# Swapping side chains in a minibinder for a NUDIX hydrolase

The target is a NUDIX hydrolase from Nonomuraea.

Target sequence: MSTPEPFRPHVGVHLILIEAGRVLLLLRANTGFADGSWSVPGGCLDASETLPEGAAREAREELGIVIDPADLTFAGLCHHADPDGQARIGVFFAATRWVGEPVNAEPAKCDKIDWFALDDLPDDVVTYIRTGIDAYQHDQAFSLDGWQAQHIA

Starting binder: SFDRDEVVELVKNPELMMELLQEMAEYVEEAYREGDEDLIEDAQEYFKELVEAYYEIYLELRAEAEAAQ

Predicted structure:
Amino acid sequence: MSTPEPFRPHVGVHLILIEAGRVLLLLRANTGFADGSWSVPGGCLDASETLPEGAAREAREELGIVIDPADLTFAGLCHHADPDGQARIGVFFAATRWVGEPVNAEPAKCDKIDWFALDDLPDDVVTYIRTGIDAYQHDQAFSLDGWQAQHIA
Amino acid sequence: SFDRDEVVELVKNPELMMELLQEMAEYVEEAYREGDEDLIEDAQEYFKELVEAYYEIYLELRAEAEAAQ
């Protein structure tokens, strides 16, 4: 029995930032999850904020840019199971306009940021992030990741 | 689709939205485990409609708050 805390919402917000057919990715470091893999900007939703506000907050914290929540577009929801069997929900938003130039604003948790062509993502993208980006590109509002490998019954 | 007053409550109470998303995720988990493709497809449509309605109402409430200033 290794659940010392009550179950907490595992809802994350994620940003698919698009510029000239490329998506911005961050190389994770020192986060405790999937370090060494590419992800998109994002993080856990705070209990006191709406989904679009949470996405905009993560963009400011991680990249130093300001995205008006009205400039976000719903890009999909991914229900994924991590290797420990914990199910999580990732809500993805897309944006093509913002104020500022993206920089690595959290270097203690991110080794670098870079732009990748949507049809040529690196091999080491976090799996549910790749699933969410692929779902967005195919207009799939809902996707699953990790269920066959980990979450049976 | 969704009743506007119910979606307004979800936008104003983020904890309720979190709980609803998790409840629906558990429902989809069972449908997936059972191999019930119809239920999975229904869940995809439901999630899409829910999040779209949520975002639309969020924008409406934000505009109303700004106009009241």

All structures and outcomes are computed rather than measured, with each effect drawn from a comparison of predicted interfaces.

## Design 1: V11S

What happens when serine replaces valine in the binder's first helix?

Result: The design ranks lower than the start, which remains the reference, the best design so far. Neither can be placed reliably on the target, so contacts offer no explanation.

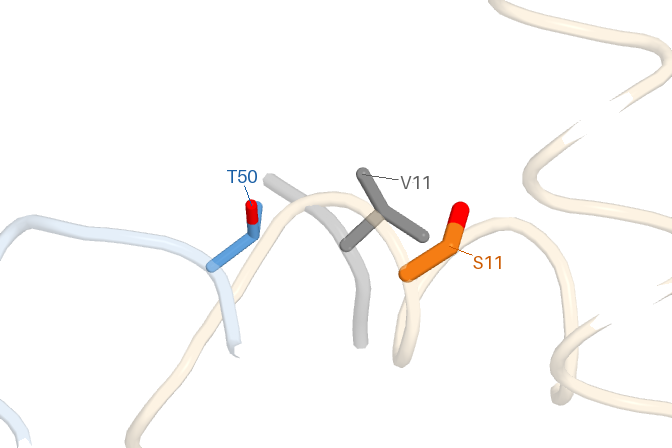
V11S near target T50, with the old side chain gray, the new one orange and the target blue. In every panel, a dashed line is a polar contact in that particular model; only those that persist from model to model count as bonds in the text.

## Design 2: Y32Q and V51M

How does the binder fare with glutamine in helix 2 and methionine in helix 3?

Result: The modelled interface improves, and this becomes the reference. A definite pose appears, with binder Q32 against target L144 and binder M51 against target F74, both strand residues. Methionine may reach a hydrophobic surface that valine cannot, although the two swaps' effects are not separated.

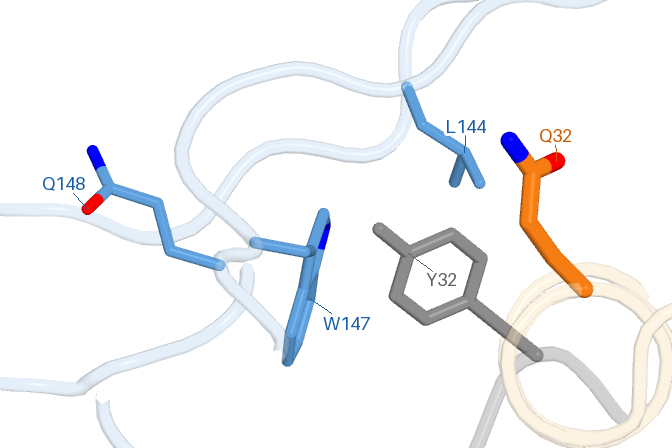
Y32Q with target L144, W147 and Q148.

## Design 3: M51Q

Can glutamine stand in for that methionine?

Result: Predicted binding is sharply reduced, and M51 stays. The contact with target F74 gives way to an uncertain pose. Glutamine is similar in length but polar, which suggests that this site needs a hydrophobic side chain.

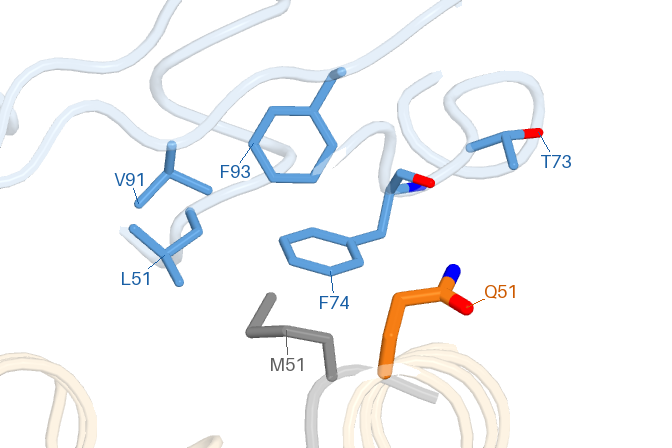
M51Q among target L51, F74, V91 and F93.

## Design 4: E29K

What does reversing a charge in helix 2 do?

Result: The design comes out far ahead in the prediction and is the new reference. Binder K29 keeps the glutamate's contacts with target L144 and W147 and adds H79. Lysine's longer hydrocarbon stem may suit these ring-bearing and nonpolar neighbours. The gain comes even though binder K48 loses its salt bridge to target D139.

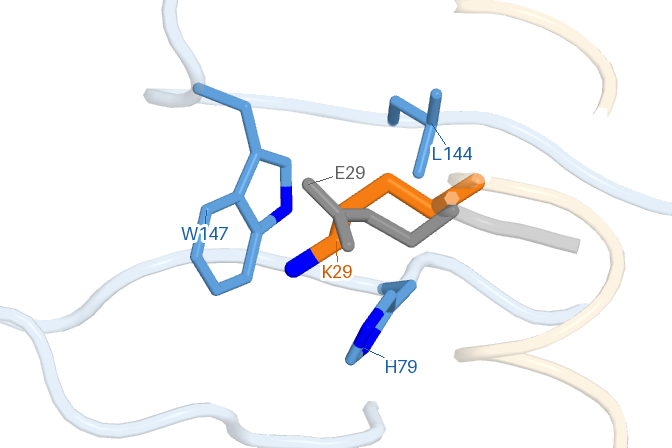
E29K beside target H79, L144 and W147.

## Design 5: A25V and Q32Y

What follows from enlarging two side chains in helix 2?

Result: The modelled interaction gets weaker, so neither swap is kept. Binder V25 adds target I89 to alanine's contacts with H79 and F142, while binder Y32 reaches target F142 as well as L144. The extra bulk may crowd the helix against the target's strands.

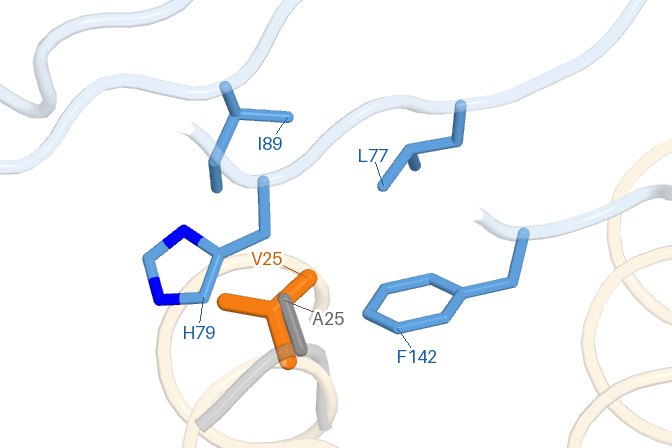
A25V with target L77, H79, I89 and F142.

## Design 6: V11L, Y55W and R62H

What if leucine enters helix 1 while tryptophan and histidine enter helix 3?

Result: This design ranks far lower and is set aside. In the reference, binder V11 grazes target T50, and binder R62 forms a salt bridge with target D68. Binder Y55 rests on target P52 and A70 and hydrogen-bonds to the backbone of P69, A70 and L72. The variant has no dependable pose, perhaps because of tryptophan's bulk or the missing positive charge.

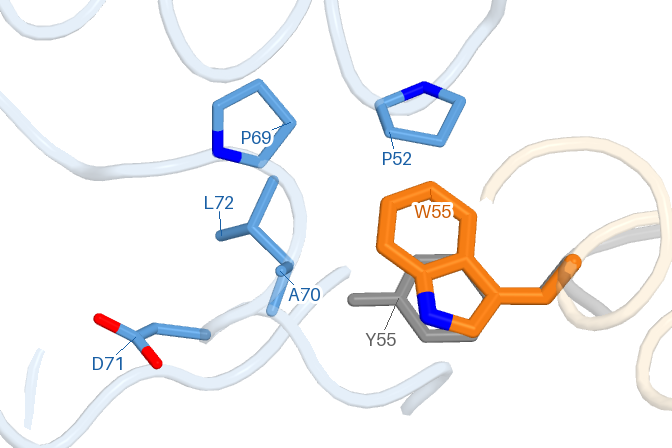
Y55W laid onto the earlier design's pose, near target P52, P69, A70 and L72.

## Design 7: R33S and K48L

What comes of removing a positive charge from each of helices 2 and 3?

Result: The modelled interface deteriorates greatly, and the reference stands. Binder position 33 loses a faint contact with target H151, while binder L48 sits more fully against target F74 and A141 than lysine does. Elsewhere, binder F47 gains target F74, but binder Q44 loses its hydrogen bond to the target A141 backbone, and helix 2 loses packing against target A47 and F142. The lost bond may contribute.

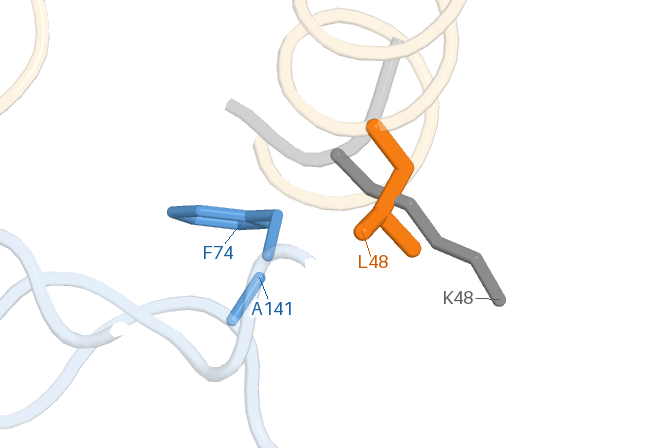
K48L next to target F74 and A141.

## Design 8: Q22D, E26L and Y58H

How do aspartate and leucine in helix 2 combine with histidine in helix 3?

Result: The design falls far behind in the prediction and is dropped. Before the swaps, binder Q22 brushes target H10 and I89, binder E26 hydrogen-bonds to target H79, and binder Y58 lies against target T50, P52, E53 and P69. Afterwards the binder has no reliable placement, and no single swap can be blamed.

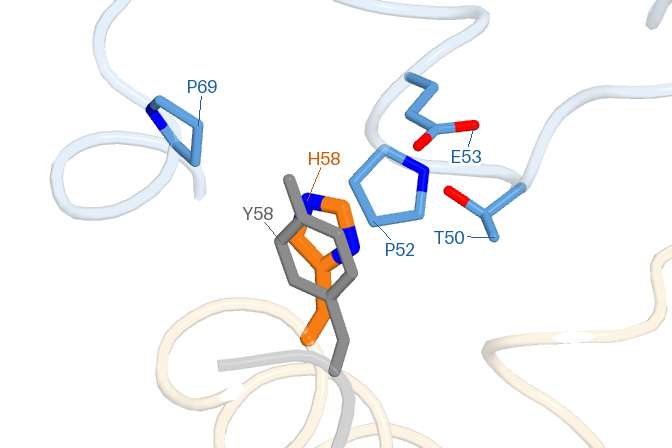
Y58H with target T50, P52, E53 and P69.

## Design 9: Q44N, F47H and R62M

What if helix 3 gets a shorter amide, a more polar ring and a neutral replacement for arginine?

Result: Predicted binding is greatly reduced, leaving the reference in place. There, binder Q44 hydrogen-bonds to the backbone of target A141 and F142, binder F47 contacts target L77 and F142, and binder R62 pairs with target D68. The variant's pose is uncertain. Lost reach, hydrophobicity or charge could each be responsible.

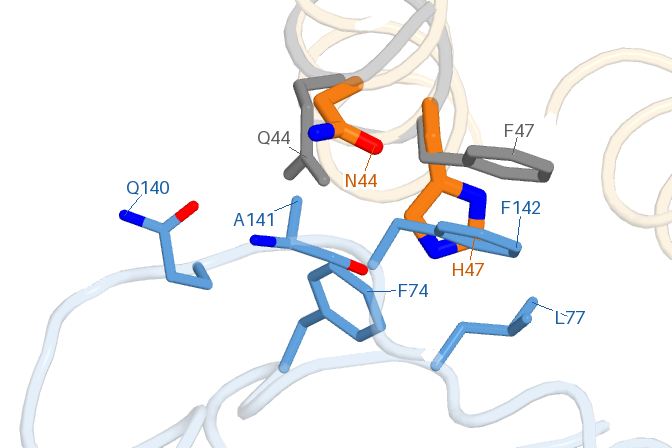
Q44N and F47H laid onto the earlier design's pose, near target F74, L77, A141 and F142.

## Design 10: Q22R

How does arginine behave at a lightly engaged position in helix 2?

Result: The modelled interaction gets much weaker, so Q22 stays. Where glutamine skims target H10 and I89, arginine presses against R8, P9 and I89 and hydrogen-bonds to the P9 backbone. It also brings a positive charge close to target R8. That repulsion may outweigh the gains, including new salt bridges from binder E19 and K48 to target R8 and D139. Binder M51 and Y55 also lose contacts.

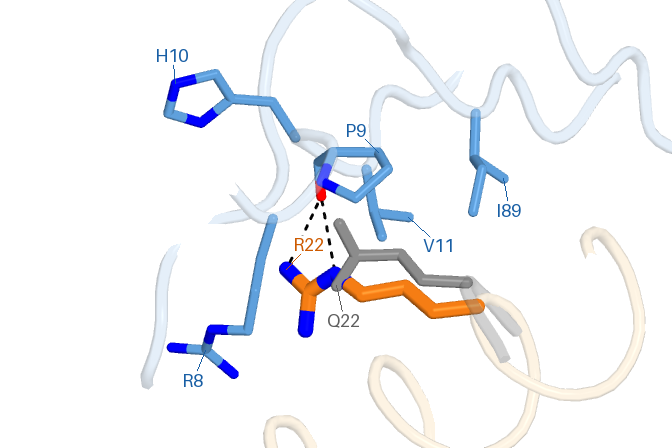
Q22R near target R8, P9, H10 and I89.

## Design 11: L21I and R62E

What do a leucine isomer in helix 2 and a charge reversal in helix 3 bring?

Result: The pair ranks far lower and is not carried forward. Binder position 21 shifts from target L77 to L51 and I89, and nearby contacts rearrange. Binder E62 gives up arginine's salt bridge to target D68 and approaches the negatively charged target E53. Repulsion is a plausible cause, though L21I may contribute.

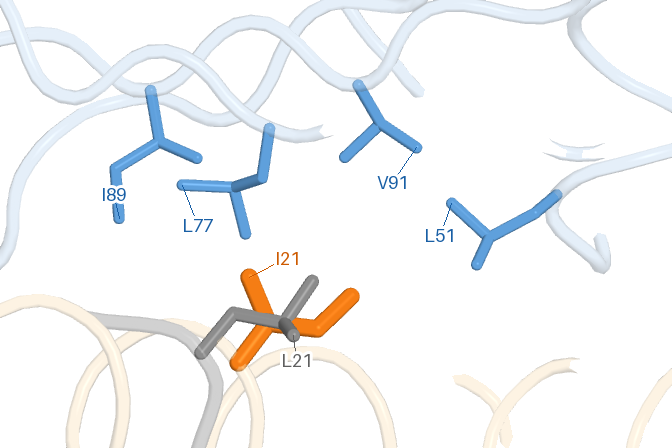
L21I among target L51, L77, I89 and V91.

## Design 12: L21M, E26Y and Y58M

What happens with methionine and tyrosine in helix 2 and another methionine in helix 3?

Result: The modelled interface deteriorates severely, and the reference holds. With no trustworthy pose, nothing visibly replaces binder L21 on target L77, binder E26's hydrogen bond to target H79, or binder Y58's packing around target P52 and P69. Losing that ring may matter, since aromatic faces pack well against proline.

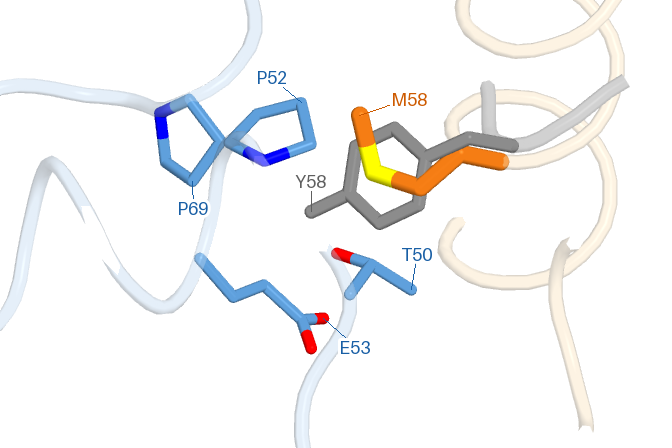
Y58M beside target T50, P52, E53 and P69.

## Design 13: Q32S, R33E and Y55L

What about serine and glutamate in helix 2, together with leucine in helix 3?

Result: Predicted binding is improved, and all three swaps enter the reference. Binder S32 only grazes target L144, and binder E33 has no lasting contact. Binder L55 gives up tyrosine's backbone hydrogen bonds but keeps target P52 and reaches F93. Binder L21, A25 and F47 gain target L51, I89 and F74 respectively, while helix 2 loses some packing against target A47 and F142. A better hydrophobic fit may explain the gain, but no swap is isolated.

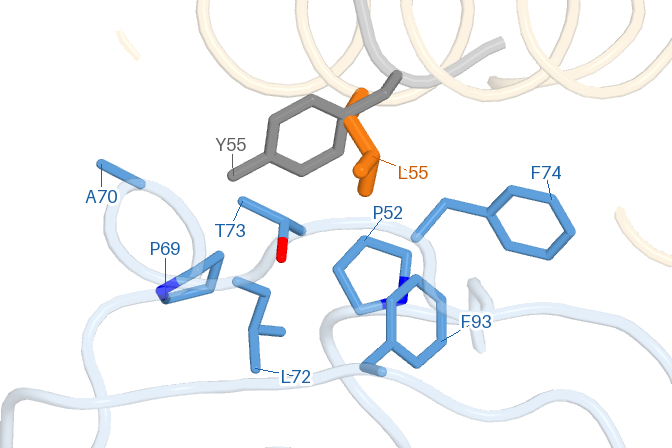
Y55L with target P52, A70, F74 and F93.

## Design 14: P14S

Does it matter whether proline or serine sits early in helix 2?

Result: Predicted binding is essentially unchanged, and P14 stays. Proline contacts the target loop residues S48 and E49, whereas serine contacts S48 and hydrogen-bonds to the E49 backbone, apparently an even trade.

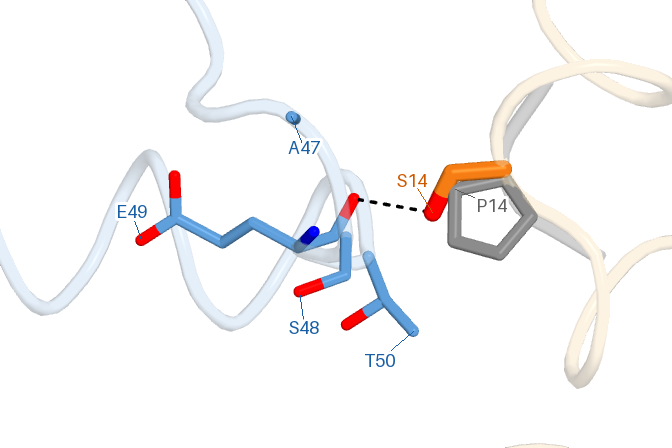
P14S near target S48 and E49.

## Design 15: K48F and Y58W

What does more aromatic surface on helix 3 do?

Result: The design ranks about level with the reference, which is retained. Binder F48 trades lysine's salt bridge to target D139, present again in this reference, for broader packing that includes target F74 and Q140. Binder W58 keeps tyrosine's neighbours and adds a hydrogen bond to target T50. Losses at binder Y54, L55 and R62 may offset these gains.

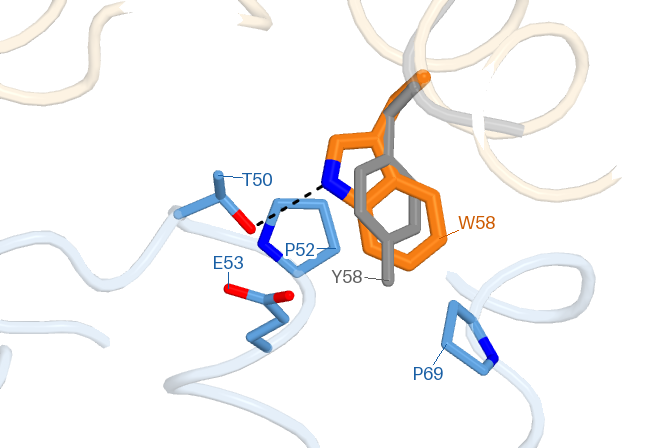
Y58W with target T50, P52, E53 and P69.

## Design 16: L21F

How does phenylalanine compare with leucine in helix 2?

Result: It comes out behind in the prediction, so L21 stays. The ring keeps target L51 and L77 and adds V91, but binder M17 loses its contact with target L51. The larger side chain may displace its neighbour.

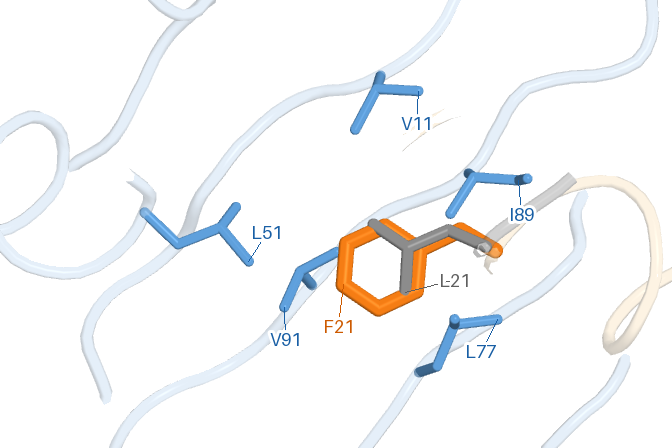
L21F among target L51, L77 and V91.

## What the predictions favor

Design 13 is the best overall. It carries E29K, Y32S, R33E, V51M and Y55L, ranks far higher than the start and has a confidently predicted interface.

Final binder: SFDRDEVVELVKNPELMMELLQEMAEYVKEASEEGDEDLIEDAQEYFKELMEAYLEIYLELRAEAEAAQ

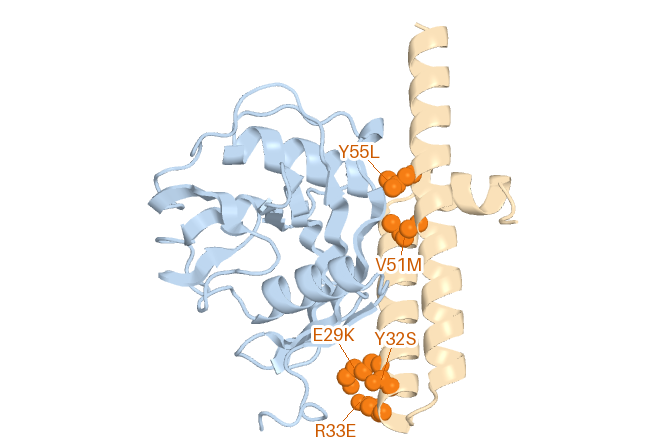
The final complex, with the target pale blue, the binder pale orange and side chains that differ from the start as orange spheres.

The predictions favor a hydrophobic face across helices 2 and 3, where binder L21, F47, M51 and L55 cover target L51, P52, F74, L77, F93 and F142. Single swaps support methionine over glutamine at binder position 51, leucine over phenylalanine at 21, and lysine over glutamate at 29, beside target H79, L144 and W147.

Combined swaps give more tentative guidance. They point to keeping binder Q44 for hydrogen bonds to the target backbone, tyrosine or tryptophan at 58 against the target prolines, and binder R62 opposite target D68. Modestly sized side chains also appear preferable at binder positions 25 and 32.

The predictions argue against polar groups in the hydrophobic patch, a positive charge near target R8 and, less certainly, a negative one near target E53. Bulk added merely for extra contact is also best avoided, since a side chain can touch more of the target while the modelled interface as a whole deteriorates.